Biochemist: Which surface of the target does this nanobody cover?

Structural biologist: A mostly helical patch, with an adjoining loop near the N-terminus, on the type I restriction enzyme HindI endonuclease subunit-like C-terminal domain-containing protein. Every structure and effect here comes from a computed assessment of the interface, not from measurement.

Biochemist: The target sequence is: MRPKRFTPLLSHDELAFYDAVAQNQSAVELQGEEVLAQIARELVGVMQRDTKTDWTVRDDVRAKLRSSIKRLLVKYRYPPDKQPEAIKLVIEQMEALAPHYAERARHAG

The starting nanobody is: QLQLVESGGGLVQAGGSMRLSCAASRNIKYYSMGWHRQAPGKQRELVAKILLRTTSYADSVKGRFTISRDNTKNTVYLQMNSLKVEDTAVYYCAASDGAGEPKYWGQGTQVTVSS

Computed backbone of the complex, before any changes:
């Protein structure tokens, strides 16, 4: 497969979210790699904005995060029947990234 | 500079199993890690990839191969089961810190599946 070149190139965090939304090959074929890359870039923003609290403890914050992700997928016309699995995978990637973001916040503050 | 060293290759009979290891010189937690293979006369192809909690596989190996990693050992594994003669190739460990072609490659390890 030819290497994917995005403009701008995806960062590590963006690539992690790209992989989550691109897991279903038919979504890649329907939406195109550039649209999925843009979704991934905006998911980093969602994470930065919406994970300043203890979101991993399964409460109202997680529900808000899911809603934010869903709104983003709807904005880009992501296939409705594939949205639930994509949201699940995005949340799993966010959970894996959470310690990294907590570390950044402490060093930036 | 990330250095990658593969091990575990060799000769195995069809239907057999083998585990490849890829030792990294630095923390690989936030790298996209993958296994590629190149059979004689063919282009190198991605076989398996892992980034955080997401894995993906080439269709030809789904259900037979499993990629995993141990971040405390900076090591990535490829468990290969139900091996076929067509799995014969040089297997390369690769790492990427973004989209595009991997930036770091190991030297490769030969896997030969005999019938």
């Amino acid at each position: 497969m030819r290497p994917k070149r995005f403009t701008p190139l995806l960062s590590h965090d963006e690539l992690a979210f790209y992989d989550a939304v691109a897991q279903n090959q038919s979504a890649v074929e329907l939406q195109g790699e550039e649209v999925l890359a843009q979704i991934a870039r905006e998911l980093v923003g969602v994470m930065q904005r919406d994970t300043k609290t203890d979101w991993t403890v399964r409460d109202d914050v997680r529900a808000k995060l899911r809603s934010s992700i869903k709104r983003l997928l709807v904005k880009y016309r992501y296939p409705p029947d594939k949205q639930p699995e994509a949201i699940k995978l995005v949340i799993e990637q966010m959970e894996a990234l959470a310690p990294h973001y907590a570390e950044r916040a402490r060093h930036a503050g | 500079q990330l250095q990658l060293v593969e091990s575990g290759g060799g000769l195995v009979q069809a239907g057999g199993s083998m585990r490849l290891s890829c030792a990294a010189s630095r923390n690989i937690k936030y790298y996209s890690m993958g296994w590629h293979r190149q059979a004689p006369g063919k282009q190198r192809e991605l076989v398996a990839k892992i980034l955080l909690r997401t894995t993906s596989y080439a269709d030809s190996v789904k259900g037979r191969f499993t990629i995993s990693r141990d971040n405390t050992k900076n090591t990535v594994y490829l468990q290969m089961n139900s091996l076929k003669v067509e799995d014969t190739a040089v297997y390369y460990c690769a790492a990427s810190d973004g989209a595009g072609e991997p930036k770091y490659w190991g030297q490769g390890t030969q896997v030969t599946v005999s019938s």

Numbering runs sequentially along each chain, without an antibody scheme. The first step is L52I, in the binder's CDR2. Is that positive, negative or null for affinity?

Structural biologist: Negative, the prediction says. Binder L52 rests against target Q93, A96 and L97, whereas the isoleucine variant has no reliable placement. Branching closer to the backbone may fit this helical surface poorly. The starting design remains the current lead.

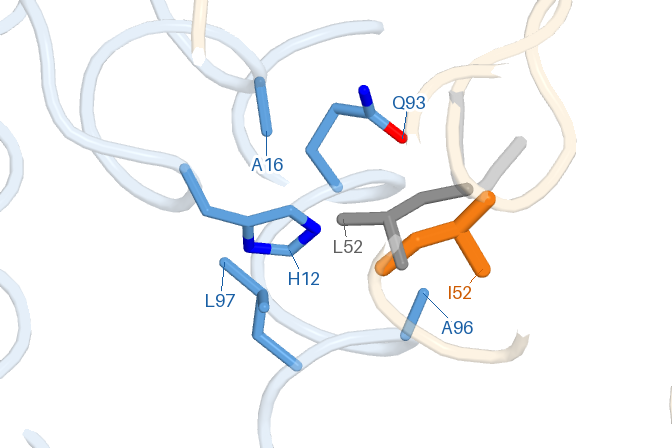
L52I is overlaid on the earlier pose near target Q93, A96 and L97, with the old side chain gray, the new one orange and target residues blue. Dashes in these pictures mark polar contacts in a single prediction; the description keeps to bonds found in a majority of the models.

Biochemist: Would swapping the current lead for the Y30T and A99Y variant improve our hit?

Structural biologist: No, it is predicted to be a lateral change, so neither mutation is kept. Originally, Y30 in CDR1 touches target H12 and H100, and A99 in CDR3 touches target L10. The variant docks differently: T30 meets target L89, while Y99 lies against target R62 and E95, hydrogen bonding to the arginine.

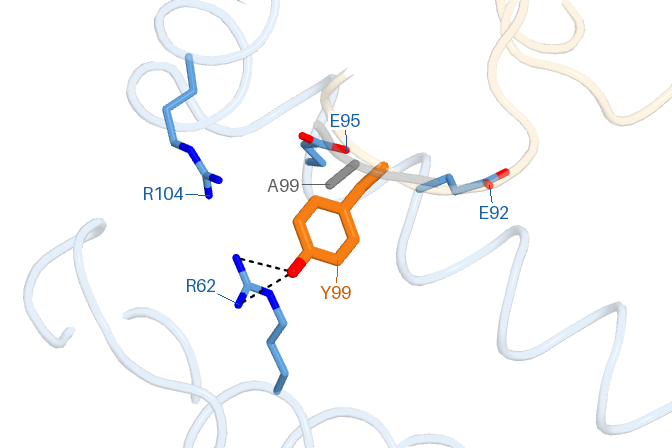
A99Y appears near target R62 and E95, with the old binder laid onto the new pose.

Biochemist: Does the variant with L52Y and T54S bind less well than the current lead?

Structural biologist: Yes, less well in the model. T54 in CDR2 contacts target D19 and Q93 and hydrogen bonds to the latter. Serine lacks its methyl group, and tyrosine may crowd the space L52 fills. With no trustworthy pose, I cannot separate the two effects.

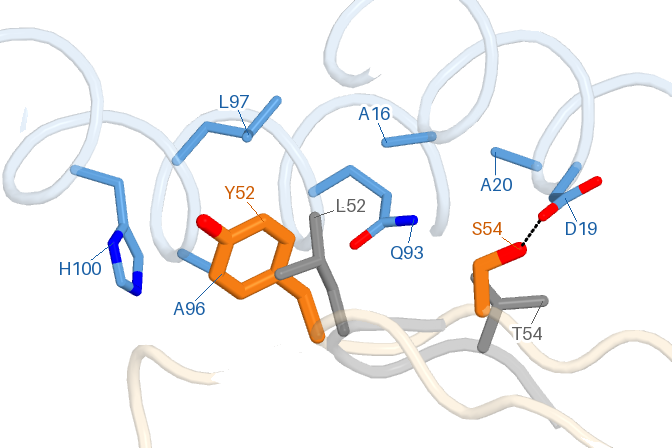
L52Y and T54S are shown with target D19, Q93, A96 and L97.

Biochemist: Do L51Y and T54Y together favour or disfavour binding?

Structural biologist: They are predicted to disfavour it. L51 in CDR2 nestles against target H12, L15 and A16, and its backbone hydrogen bonds to target Q93. Two aromatic rings may be too bulky here, though the variant's contacts are uncertain.

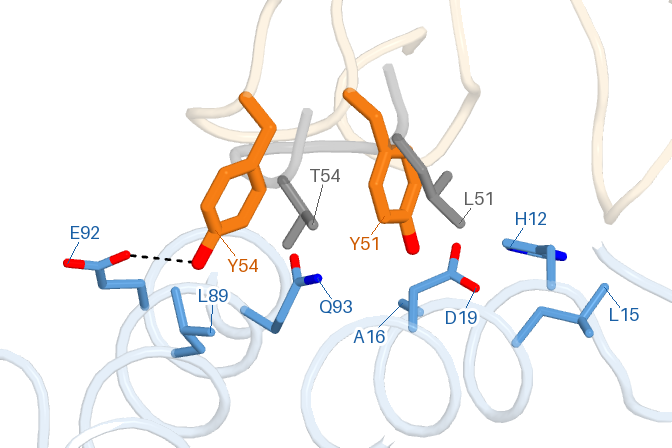
L51Y and T54Y are shown with target H12, L15, A16, D19 and Q93.

Biochemist: How would you rate Y30F for affinity?

Structural biologist: Most likely negative, by the prediction. Binder Y30 lies against target H12 and H100, with a backbone hydrogen bond to H12. Phenylalanine removes only the hydroxyl, yet the model cannot place the variant with confidence. The contacts don't explain that sensitivity.

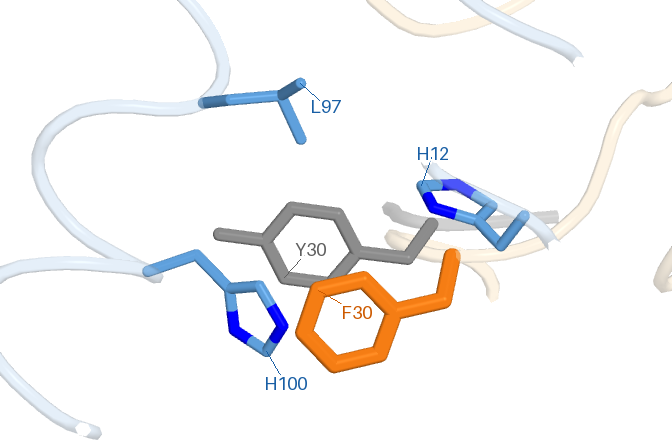
Y30F is overlaid on the earlier pose beside target H12, L97 and H100.

Biochemist: Would R53G with G100F improve on the current lead?

Structural biologist: No, a setback is expected. R53 in CDR2 forms a salt bridge with target E95 and leans on E92 and A96, while binder G100 in CDR3 only grazes target P3 and K4. No dependable pose emerges. Glycine cannot keep the salt bridge, and phenylalanine may crowd the target's loop, so either could be responsible.

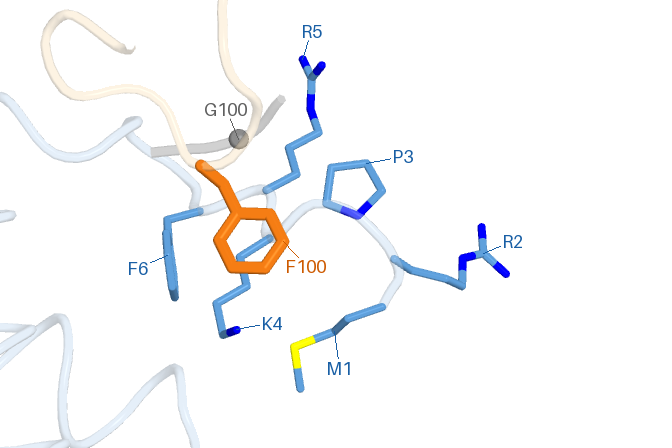
G100F is overlaid on the earlier pose near target P3, K4 and R5.

Biochemist: Does G100F paired with T54H bind less well than the current lead?

Structural biologist: Yes, its predicted binding is weaker, and its placement is unresolved. Histidine may fit poorly where threonine meets target D19 and Q93. Because G100F again has a partner, its own effect is unknown.

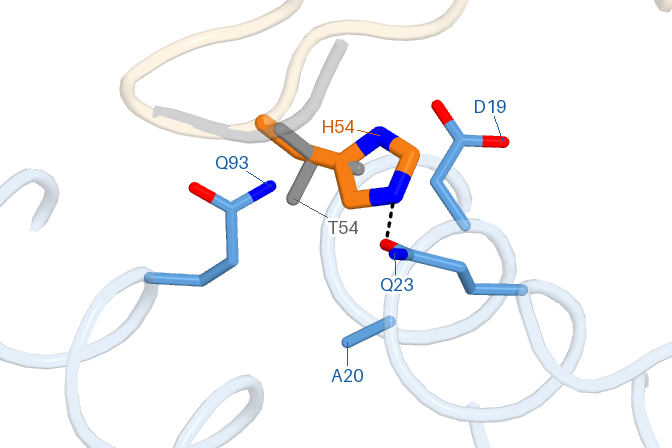
T54H is shown with target D19, A20, Q23 and Q93.

Biochemist: What do Y30N and S56A do for binding?

Structural biologist: They disfavour it, according to the model. Asparagine replaces the ring lying against target H12 and H100, while S56 in CDR2 only brushes target Q23. I suspect the lost ring, but the mutations come together and yield no credible pose.

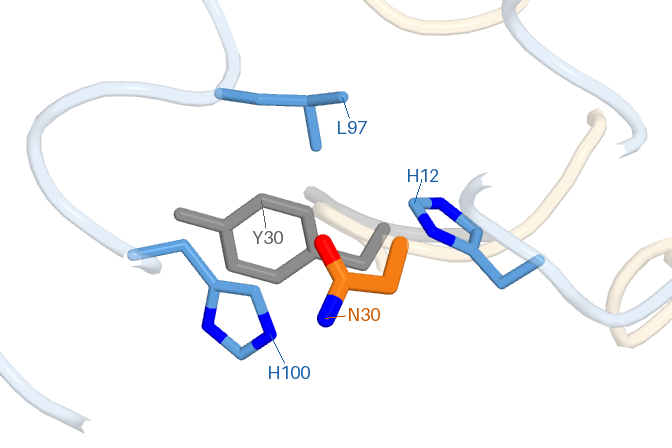
Y30N is overlaid on the earlier pose near target H12, L97 and H100.

Biochemist: Is Y30L with D97A positive, negative or null?

Structural biologist: Negative for predicted affinity, and the new contacts cannot be established. Leucine may be a poor substitute for a flat ring against the two target histidines. Binder D97 in CDR3 hardly reaches target H12, although removing its charge could affect its own loop.

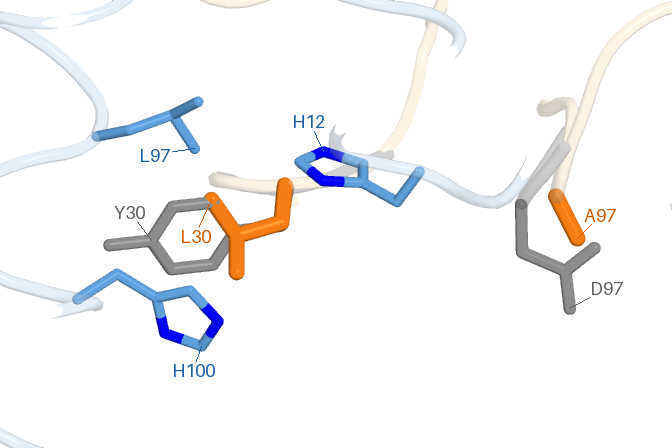
Y30L and D97A are overlaid on the earlier pose beside target H12, L97 and H100.

Biochemist: Would moving to T54V and A99G improve our hit?

Structural biologist: Yes, a large predicted improvement, and this becomes the current lead. Valine has threonine's shape with a methyl replacing the hydroxyl. It gives up the hydrogen bond to target Q93, still touches D19 and Q93, and adds target L89. Meanwhile, G99 trades alanine's packing against target L10 for a hydrogen bond between their backbones. A better nonpolar fit and a closer approach of CDR3 are both plausible, and neither mutation can take sole credit.

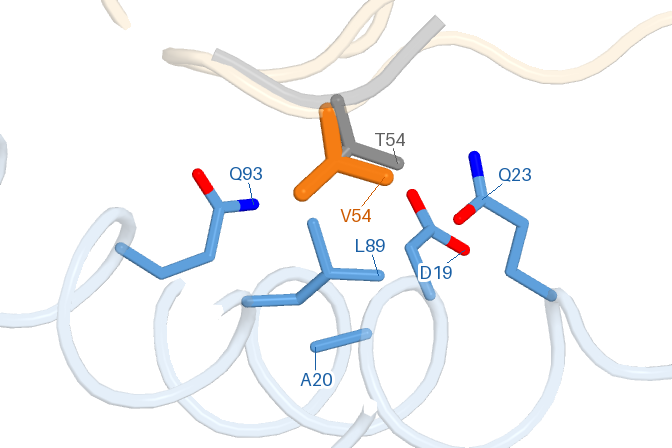
T54V is shown with target D19, A20, L89 and Q93.

Biochemist: With R53Y and D97T added, does that design bind less well?

Structural biologist: Yes, far less well in the prediction, with no convincing pose. Tyrosine cannot reproduce the charge pairing of binder R53 with target E95. That seems a likelier cause than altering the marginal contact of binder D97 with target H12, but it is an inference.

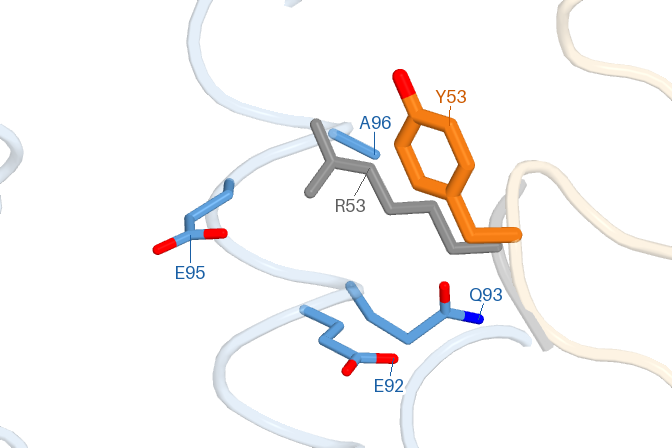
R53Y is overlaid on the earlier pose near target E92, Q93, E95 and A96.

Biochemist: Do Y30N and G99M favour or disfavour binding?

Structural biologist: They strongly disfavour it in the model. The ring at binder position 30 goes, and a long side chain appears where G99 bonds to the backbone of target L10. Methionine might obstruct that approach, though the variant's pose is too uncertain to tell.

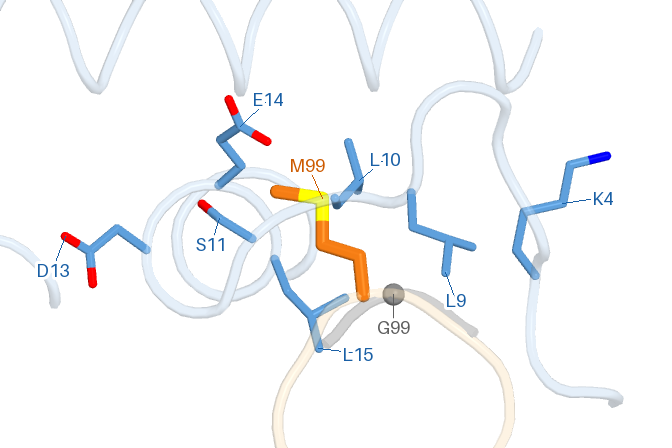
G99M is overlaid on the earlier pose near target L9, L10 and S11.

Biochemist: How do you rate S56R for affinity?

Structural biologist: Positive, as computed, and it joins T54V and A99G in the current lead. Before this step, binder S56 only skims target M1. Arginine lies along target D19 and Q23 and forms a salt bridge with D19. Binder K49, already paired with that aspartate, now packs against it too. The long, positively charged side chain appears to reach an acidic site that serine cannot.

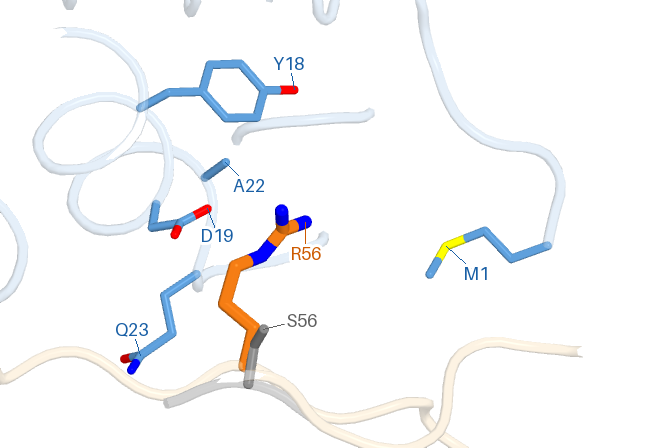
S56R is shown with target M1, D19 and Q23.

Biochemist: Would the T55L and R56A variant be an improvement?

Structural biologist: No, a predicted setback. Binder position 55 in CDR2 keeps its backbone hydrogen bond to target Q23, but A56 loses the salt bridge and scarcely reaches Q23. Binder K49 also stops packing against target D19. A new contact between binder P102 and target P3 apparently doesn't compensate. The lost arginine is the likelier cause, although T55L may contribute.

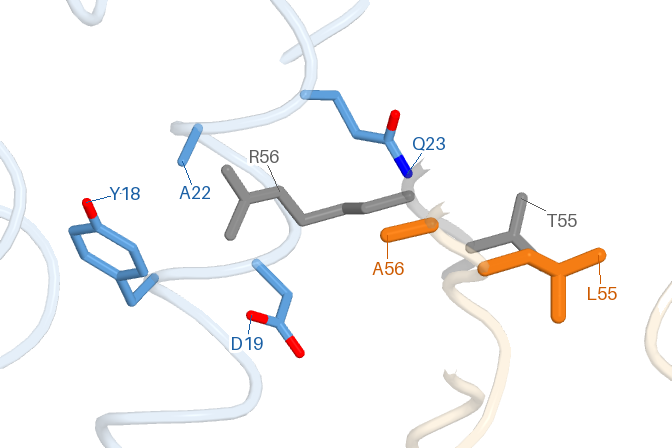
R56A and T55L are shown with target Y18, D19, A22 and Q23.

Biochemist: Does V54A bind less well than the current lead?

Structural biologist: Yes, it is expected to. In the current lead, V54 touches target D19, A20, L89 and Q93. Alanine keeps D19 and L89 and makes a backbone hydrogen bond to Q93, but no longer packs against A20 or Q93. Binder R53 also loses contact with target A96. This single mutation suggests that valine's extra bulk fills the site usefully.

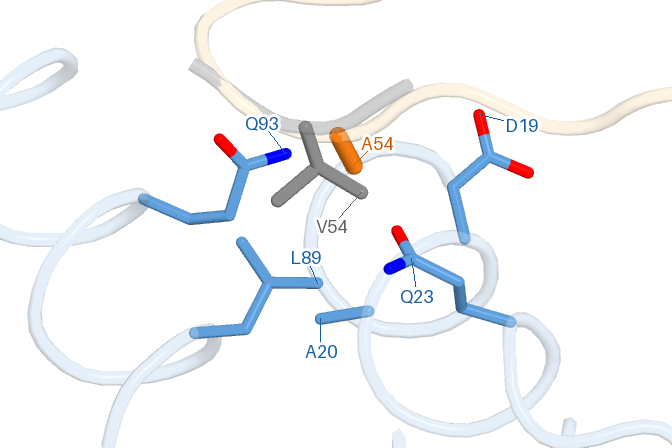
V54A is shown with target D19, A20, L89 and Q93.

Biochemist: Which way does R56K move binding, if at all?

Structural biologist: It disfavours binding, the model suggests. Lysine keeps the charge but makes only glancing contact with target M1 and Q23. The salt bridge from this position to target D19 disappears, as does binder K49's packing there. Arginine's reach and broad guanidinium group seem to matter beyond charge alone.

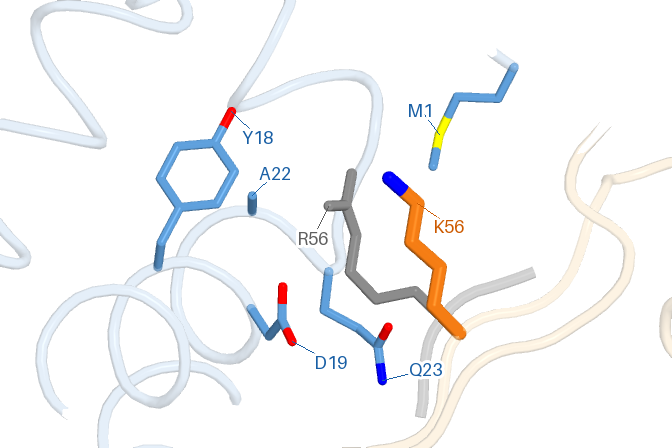
R56K is shown with target M1, D19 and Q23.

Biochemist: Is S32R with E101G positive, negative or null?

Structural biologist: Negative for modelled affinity. S32 in CDR1 has little contact with target L15, while arginine rests against it and forms a salt bridge with target D19. However, binder K49 loses both its packing and its salt bridge there, so the new charge may simply displace an existing one. In CDR3, E101G removes the packing and salt bridge with target R5, leaving a faint touch on P3. Binder R56 gains a hydrogen bond to target Q25, and framework L46 loses target M1. Either mutation could account for the decline.

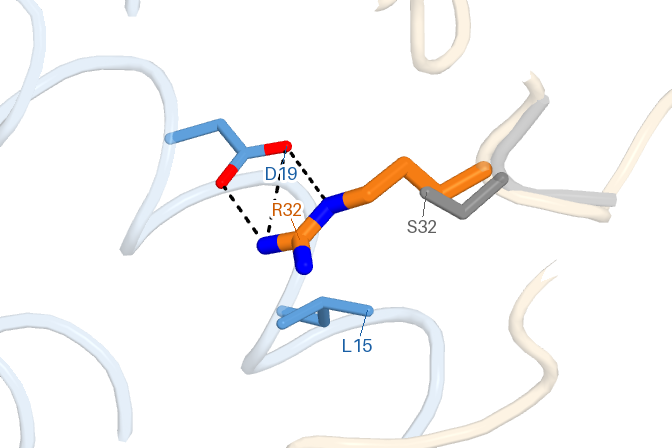
S32R is shown with target L15 and D19.

Biochemist: Which design ranks highest overall?

Structural biologist: The one carrying T54V, S56R and A99G. It is predicted to bind far better than the start, with a confidently modelled interface. Its sequence is: QLQLVESGGGLVQAGGSMRLSCAASRNIKYYSMGWHRQAPGKQRELVAKILLRVTRYADSVKGRFTISRDNTKNTVYLQMNSLKVEDTAVYYCAASDGGGEPKYWGQGTQVTVSS

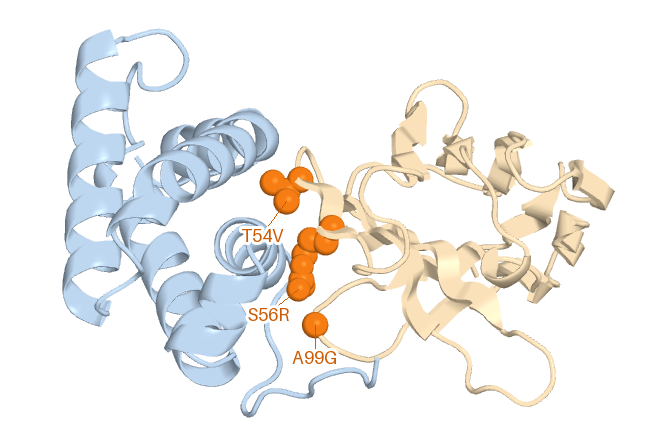
The whole complex shows the target in pale blue and the binder in pale orange, with side chains that differ from the start as orange spheres.

Biochemist: What does this target want from a binder?

Structural biologist: The predictions favour an interface carried by CDR2. Binder L51 and L52 supply nonpolar packing against the helices, and position 54 prefers a compact hydrophobic side chain, valine over alanine, near target A20 and L89. Complementary charges surround them: binder K49 and R56 pair with target D19, binder R53 with target E95, and binder E101 with target R5. On the flanks, the favoured design keeps tyrosine at 30 and has glycine at 99, whose backbone meets that of target L10.

The predictions argue against isoleucine at 52, phenylalanine at 30 and lysine at 56, however conservative they look. More tentatively, since the evidence comes from paired mutations, they discourage putting aromatic rings into CDR2, adding bulk where CDR3 meets the target's loop, and removing or competing with the established salt bridges.